Substitutions in a nanobody directed at a gammaproteobacterial DNA-binding protein

The target was a DNA-binding protein from Gammaproteobacteria: MKIKLSPLEREALLLGLLSEFFSDQVSTGELLRRLRKDMLNMSQEEFSSLVKISRRTLSDIETDKGSQSLSVLGRAFRPFGLKIGLLPRSQQLLKKILEKEFEATDGQGKVK

The starting binder was a nanobody, numbered sequentially along its chain: EVQLVESGGGVVQPGRSLRLSCAASGFPIEDYYMHWVRQAPGKGLEWIGWIYFPGLTDYNPSLKSLVTISRDDSTNTLYLQMNSLRAEDTAIYYCARTYFFTTYTDNGYWGKGTLVTVSS

In silico complex, binder last:
């Protein structure tokens, strides 16, 4: 494994990829593939071994094929600090939830 | 419930090696990024490295040749092996848990630290 990116560069890359994902510019499979290649610089063989899934399963996930369990998907995304969960279909609701969290964490003591 | 307890610190002579331990409870360490961080007297925090899953590690480039991070998932314990210790390695050493592979800068759980003093 070649870790070429600084911690700050890795964070910036993750934020950029997630922004594309939340904007529907990349699929779940494309997101995983880019995280594997661009953040970790790992082959499918190296990464599948790391997250304990078969290479065929990883290939299916990255090409948006097959029907994978939540457990398998969860293992694939865990190295990037991501978990599988539910998001609102409403972008307005999602935005409101995120704004609430920023006020709780960035506001520091702005409890009302 | 979540606890991180560092141990293995003390006074050591220059040139010696030392292994620190971090006993974790309340969570399985295999599920998180586990970090080592140190703070020398009068200095800021210095990130040493992290480990995630067996076989995935990253180190501060300036310390990479001097340290090795390992873990034992069966005892839920994180280790820091330090070699060829010098006076500048005198610091409080912390372990920390994060969700992210970035540095320790975000929302981590921290131990209380263990003091290592390198002195002749």
């Amino acid at each position: 494994m070649k870790i070429k990116l600084s911690p700050l560069e890795r964070e910036a890359l993750l934020l950029g990829l997630l922004s594309e994902f939340f904007s529907d510019q990349v699929s779940t499979g494309e997101l995983l593939r880019r995280l594997r290649k661009d953040m970790l610089n790992m082959s499918q063989e190296e990464f599948s071994s790391l997250v304990k899934i078969s290479r065929r399963t990883l290939s299916d996930i990255e090409t948006d094929k097959g029907s994978q369990s939540l457990s398998v998907l969860g293992r694939a995304f865990r190295p990037f600090g991501l978990k599988i969960g539910l998001l609102p279909r409403s972008q307005q609701l999602l935005k409101k939830i995120l704004e609430k969290e920023f006020e709780a964490t960035d506001g520091q003591g702005k409890v009302k | 419930e979540v606890q991180l307890v560092e141990s293995g610190g003390g006074v050591v002579q220059p040139g010696r090696s030392l292994r620190l331990s971090c006993a974790a409870s309340g969570f399985p360490i295999e599920d998180y990024y586990m970090h080592w961080v140190r703070q020398a007297p009068g200095k800021g925090l210095e990130w040493i490295g992290w480990i995630y899953f067996p076989g995935l590690t990253d180190y501060n480039p300036s310390l990479k040749s001097l340290v090795t991070i390992s873990r034992d998932d069966s005892t839920n314990t994180l280790y820091l092996q330090m070699n060829s210790l010098r006076a500048e390695d005198t610091a409080i050493y912390y372990c920390a848990r994060t969700y992210f592979f970035t540095t320790y800068t975000d929302n981590g759980y921290w131990g209380k630290g263990t003091l290592v003093t390198v002195s002749s």

All structures and changes in binding came from computation, and none was measured.

With Thr57→Asn and Asp58→Leu introduced in CDR2, the predicted affinity of the binder for the target fell. Neither this mutant nor the starting design could be placed reliably on the target, so contacts offered no explanation. The starting design remained the reference, the best design so far and the parent of the next mutant.

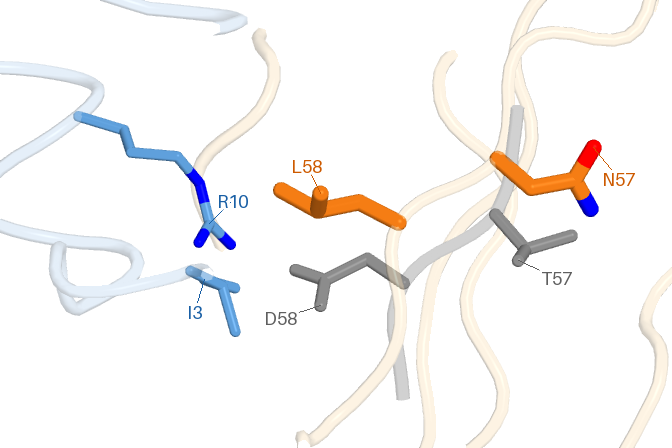
Thr57→Asn and Asp58→Leu near target Ile3 and Arg10, with old side chains in gray, new ones in orange and target residues in blue. These views use one predicted model apiece and draw its polar contacts as dashes; the text follows the consensus of the predictions, so the two can differ.

Our calculations indicated that Thr103→Trp in CDR3 disfavored complex formation. A small polar side chain gave way to a bulky aromatic one, but the binding mode stayed unresolved and the cause could not be traced. Thr103 was kept.

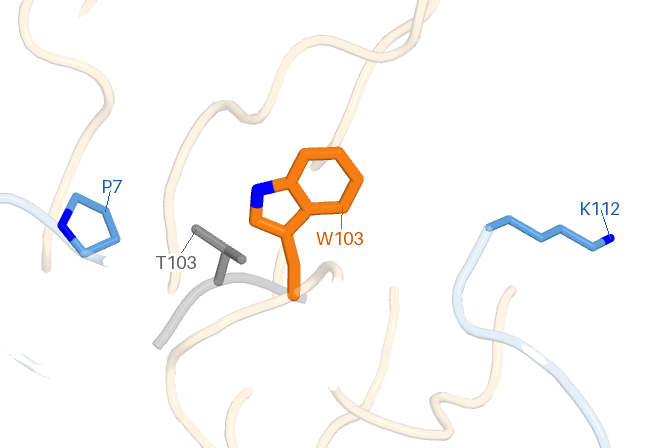
Thr103→Trp with target Pro7 and Lys112.

For Asp31→Asn in CDR1, the computed call was worse. The substitution removed a negative charge with little change in size, suggesting that the charge mattered, although no dependable complex was available to show why. The reference was unchanged.

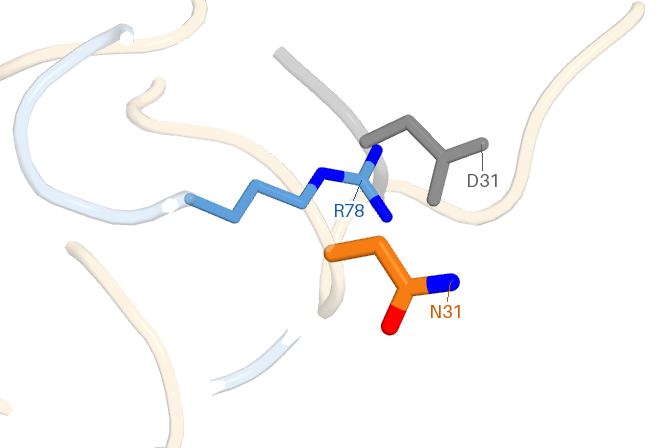
Asp31→Asn with target Arg78.

The modelled interface after Asp58→Glu in CDR2 was more stable. The binder now adopted a well-defined pose, in which Glu58 formed a salt bridge with target Arg10. The extra methylene probably let the carboxylate meet the arginine in a better geometry. This mutant became the reference.

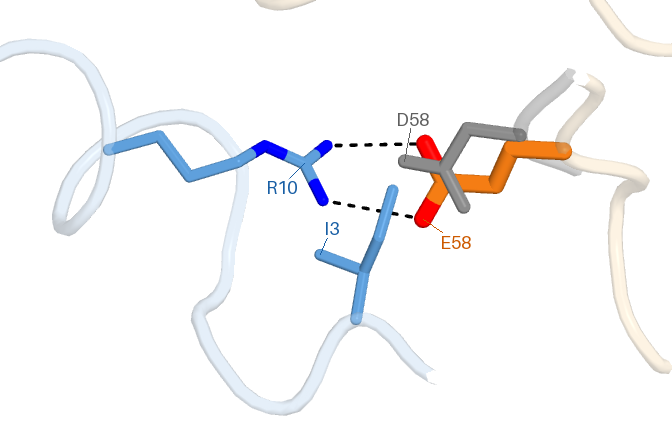
Asp58→Glu with target Ile3 and Arg10.

Phe101→Tyr in CDR3 was evaluated for its effect on binding, and the prediction was unfavorable. Phe101 had rested against target Arg10, Met39 and Leu40, whereas the mutant could not be positioned with confidence. A hydroxyl may have been costly to bury in this largely nonpolar patch, and it was not retained.

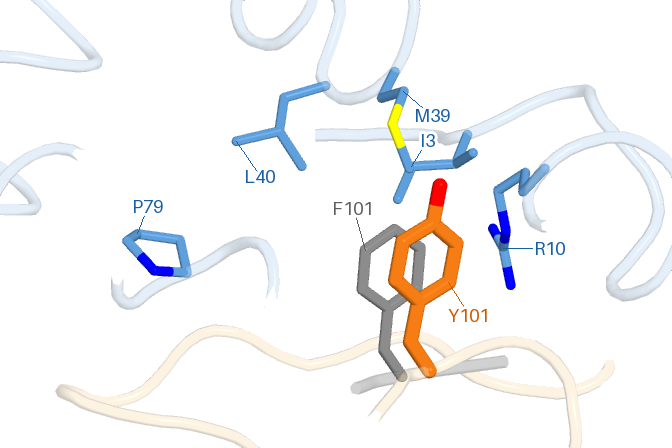
Phe101→Tyr with target Ile3, Arg10, Met39, Leu40 and Pro79.

After Gly55→Val in CDR2, the predicted affinity was about the same. Gly55 had only grazed target Met1, and valine made no lasting contact, consistent with a peripheral position. Binder Leu56 lost its packing against target Leu50 at no evident cost. The reference kept Gly55.

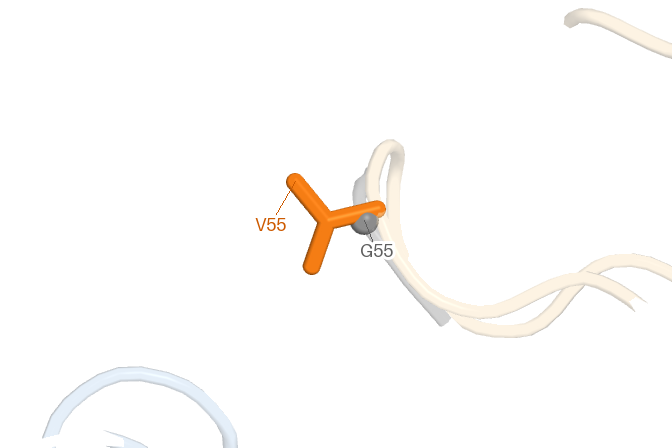
Gly55→Val, with no target residue close enough to be drawn.

With Glu58→Tyr introduced, the computed affinity fell sharply. The salt bridge to target Arg10 was gone, and the binding mode was again uncertain. A neutral aromatic ring apparently could not replace a carboxylate opposite the arginine, and Glu58 stayed.

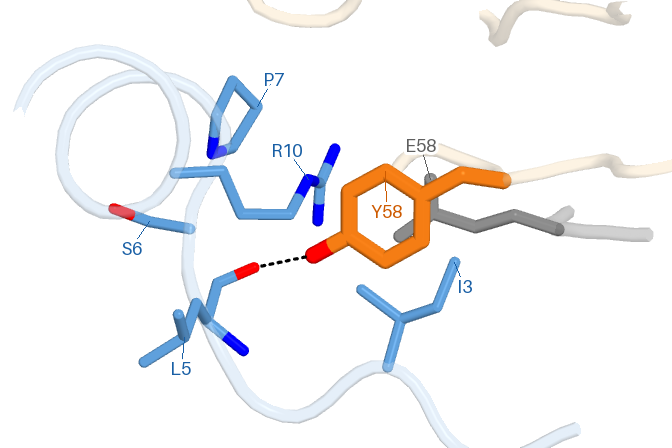
Glu58→Tyr with target Ile3, Leu5, Ser6, Pro7 and Arg10.

Our calculations indicated that Gly55→Ala with Glu58→Asp disfavored complex formation. The mutant had no reliable pose, like the earlier designs carrying Asp58. Shortening the partner of target Arg10 was the likelier cause, given how little Gly55 touched the target, but the alanine was not tested alone. Neither substitution was kept.

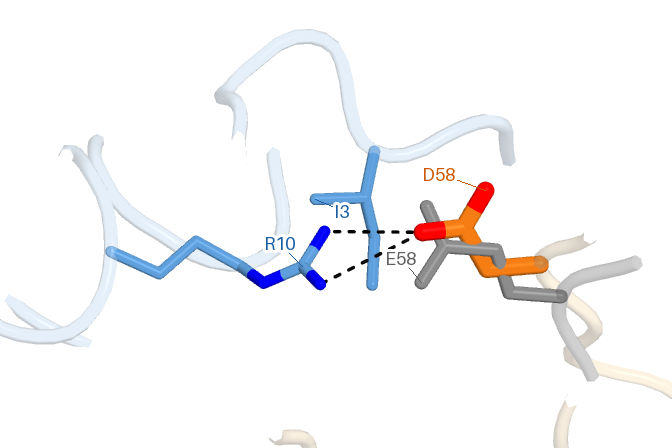
Glu58→Asp with target Ile3 and Arg10.

For Phe53→Ser in CDR2, the computed call was far better. Phe53 had lain against target Leu50 and Lys52, while serine only brushed that leucine. The gains appeared in CDR3: binder Tyr99 formed a backbone-to-backbone hydrogen bond with target Gly81, and target Arg10 gained packing from binder Phe100 and a hydrogen bond from the backbone of binder Phe101. The bulky ring may have prevented the binder from seating fully. This mutant became the reference.

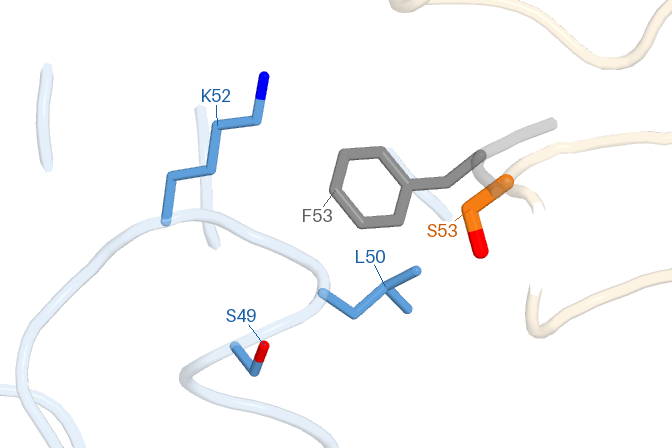
Phe53→Ser with target Ser49, Leu50 and Lys52.

The interface after Asp31→Glu in CDR1 and Phe101→Met in CDR3 was predicted to be more stable. Glu31 preserved the packing and salt bridge with target Arg78. Met101 still lay against target Ile3, Arg10 and Met39, but lacked the contact with Leu40 and the backbone hydrogen bond to Arg10. Binder Leu56 picked up target Leu40, while binder Phe100 left target Arg10. A longer acid or a more flexible hydrophobic side chain might have fitted better, but their effects could not be separated. Both entered the reference.

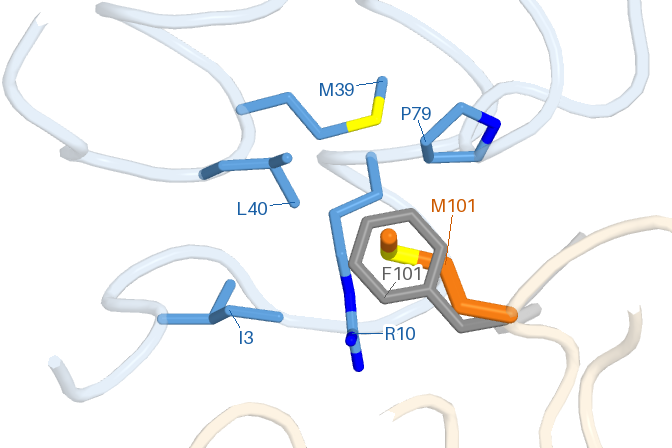
Phe101→Met with target Ile3, Arg10, Met39, Leu40 and Pro79.

Tyr52→Trp in CDR2 was evaluated for its effect on binding, and the prediction was neutral. Both rings covered target Leu50 and Pro79. The indole also reached target Arg78, and binder Phe100 regained target Arg10, but these additions brought no clear benefit. Tyrosine seemed sufficient and was kept.

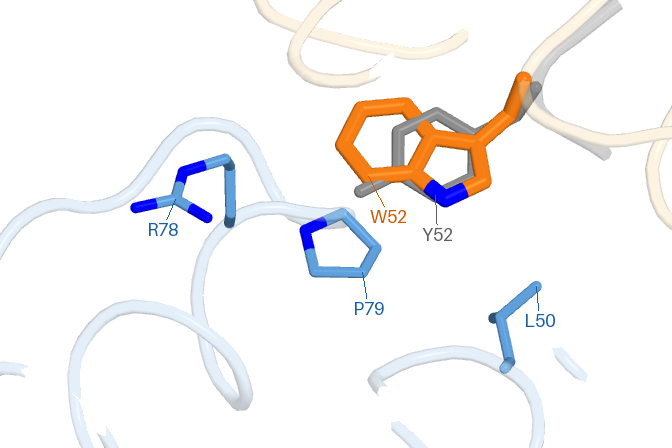
Tyr52→Trp with target Leu50, Arg78 and Pro79.

After Glu58→Asp in CDR2 and Tyr99→Asp in CDR3, the expected affinity was lower. Asp58 still formed the salt bridge with target Arg10, and Asp99 kept the backbone hydrogen bond with target Gly81. Binder Met101 traded target Ile3 for Leu40, and binder Phe100 gained target Arg10. Poorer geometry from the shorter acid or a penalty for the new charge at 99 was possible, but the contacts did not settle the matter. The pair was discarded.

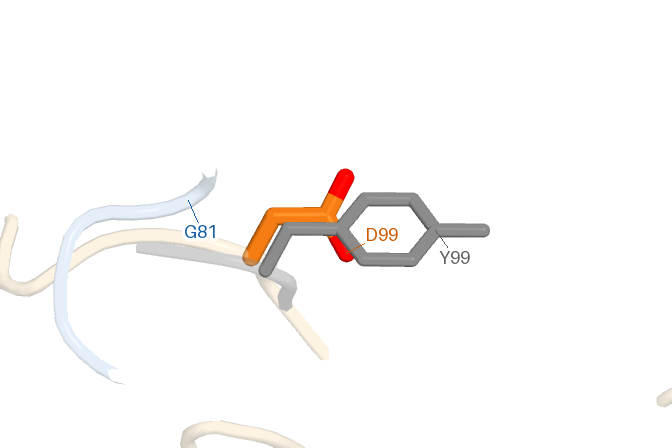
Tyr99→Asp with target Gly81.

With Trp50→Tyr introduced in CDR2, the predicted affinity held roughly steady. Trp50 had packed against target Ile3, whereas the smaller ring only skimmed Ile3 and Arg10. Binder Leu56 also lost target Ile3, while binder Thr102 gained target Pro7, perhaps in compensation. The reference retained Trp50.

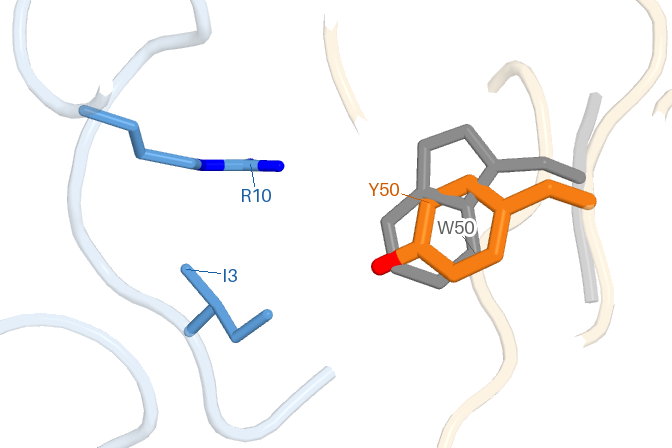
Trp50→Tyr with target Ile3 and Arg10.

Our calculations indicated that Thr103→Met in CDR3 favored complex formation. Thr103 had contacted target Pro7, yet methionine had no persistent partner. Instead, binder Thr102 took over Pro7 and binder Thr105 formed a hydrogen bond with target Glu11, while binder Leu56 lost target Ile3 and Leu40. The benefit was probably indirect, through a resettling of the loop, and bulk alone was an unlikely cause given the earlier tryptophan result. This mutant became the reference.

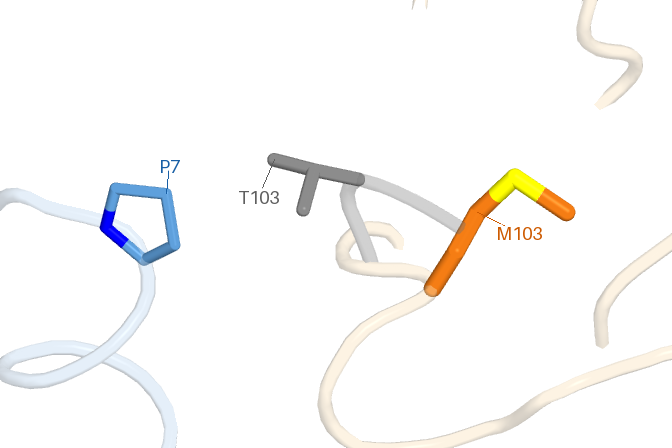
Thr103→Met with target Pro7.

For Glu31→Asp with Tyr33→Phe, both in CDR1, the computed call was no appreciable difference. Asp31 maintained the packing and salt bridge with target Arg78. Phe33 still sat against target Pro79 but, lacking a hydroxyl, lost the hydrogen bond to its backbone. That bond and the length of the acid appeared to matter little, unless the two changes offset each other. Neither was adopted.

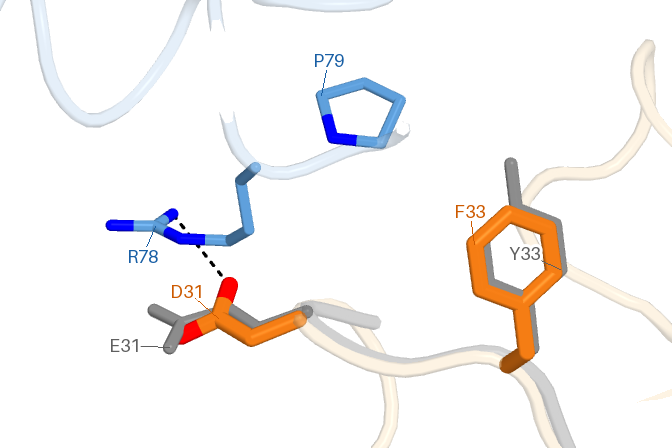
Glu31→Asp and Tyr33→Phe with target Arg78 and Pro79.

The modelled interface after Glu58→Gln was much less stable. Glu58 had packed against target Met1 and paired with target Arg10, whereas glutamine offered only a hydrogen bond to the arginine. Binder Met101 also lost target Ile3. Because glutamate and glutamine are nearly the same size, the result pointed to charge as the key property. Glu58 was retained.

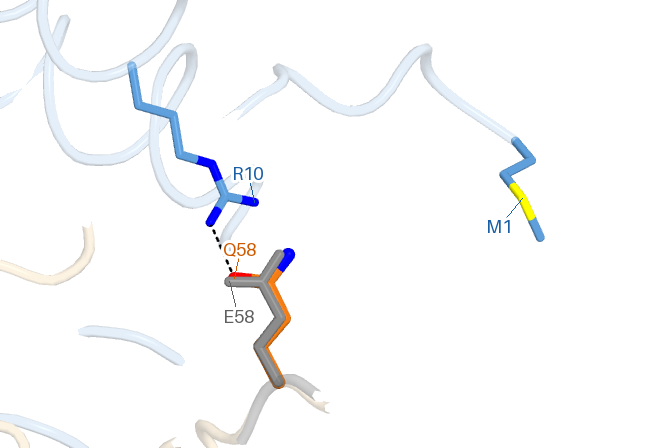
Glu58→Gln with target Met1 and Arg10.

Phe100→Ile in CDR3 was evaluated for its effect on binding, and the prediction was unfavorable. Phe100 had nestled against target Leu14, Met39 and Phe80, while isoleucine made only glancing contact with target Leu14, Phe80 and Gly81. The smaller, branched side chain probably left this hydrophobic site underfilled, and it was not kept.

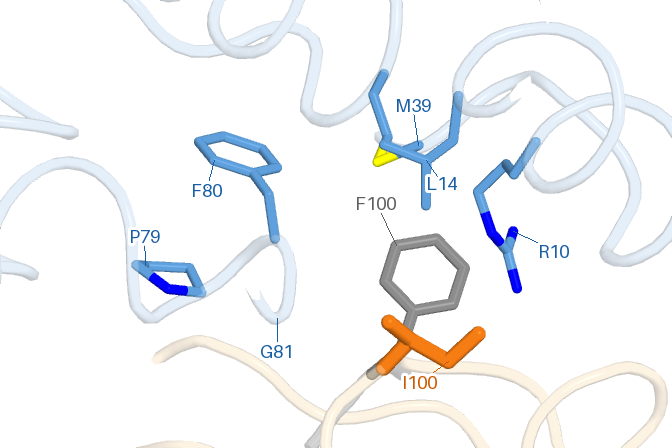
Phe100→Ile with target Arg10, Leu14, Met39, Pro79, Phe80 and Gly81.

The best design overall was the reference established by Thr103→Met, which also carried Asp31→Glu, Phe53→Ser, Asp58→Glu and Phe101→Met. It had a confidently modelled interface and was predicted to bind far better than the starting design.

Its sequence was: EVQLVESGGGVVQPGRSLRLSCAASGFPIEEYYMHWVRQAPGKGLEWIGWIYSPGLTEYNPSLKSLVTISRDDSTNTLYLQMNSLRAEDTAIYYCARTYFMTMYTDNGYWGKGTLVTVSS

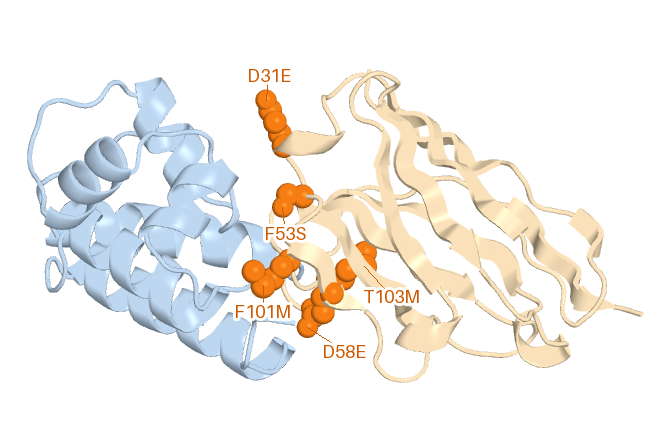
The final complex, with the target in pale blue, the binder in pale orange and side chains that differ from the start as orange spheres.

Taken together, the predictions favored a binder that paired an acid with each of two target arginines and covered the nearby nonpolar surface. The clearest preference was for glutamate at binder position 58, opposite target Arg10. At position 31, either acid could pair with target Arg78. Hydrophobic packing came from an aromatic ring at binder position 100, against target Leu14, Met39 and Phe80, and from a nonpolar side chain at 101, against target Ile3, Arg10 and Met39.

Aromatic residues at binder positions 33, 50 and 52 covered target Pro79, Ile3 and Leu50 and tolerated exchange for other rings, while binder Leu56 lay against target Met42 and Leu50. In CDR3, the backbone of Tyr99 bonded to target Gly81, and binder Thr102, Tyr104 and Thr105 lined the target helix bearing Pro7, Leu8 and Glu11. The predictions also favored a small serine at binder position 53 and methionine at 103, although neither made much direct contact. They argued against a neutral or shorter side chain at 58, asparagine at 31, phenylalanine at 53, isoleucine at 100, tyrosine at 101 and tryptophan at 103.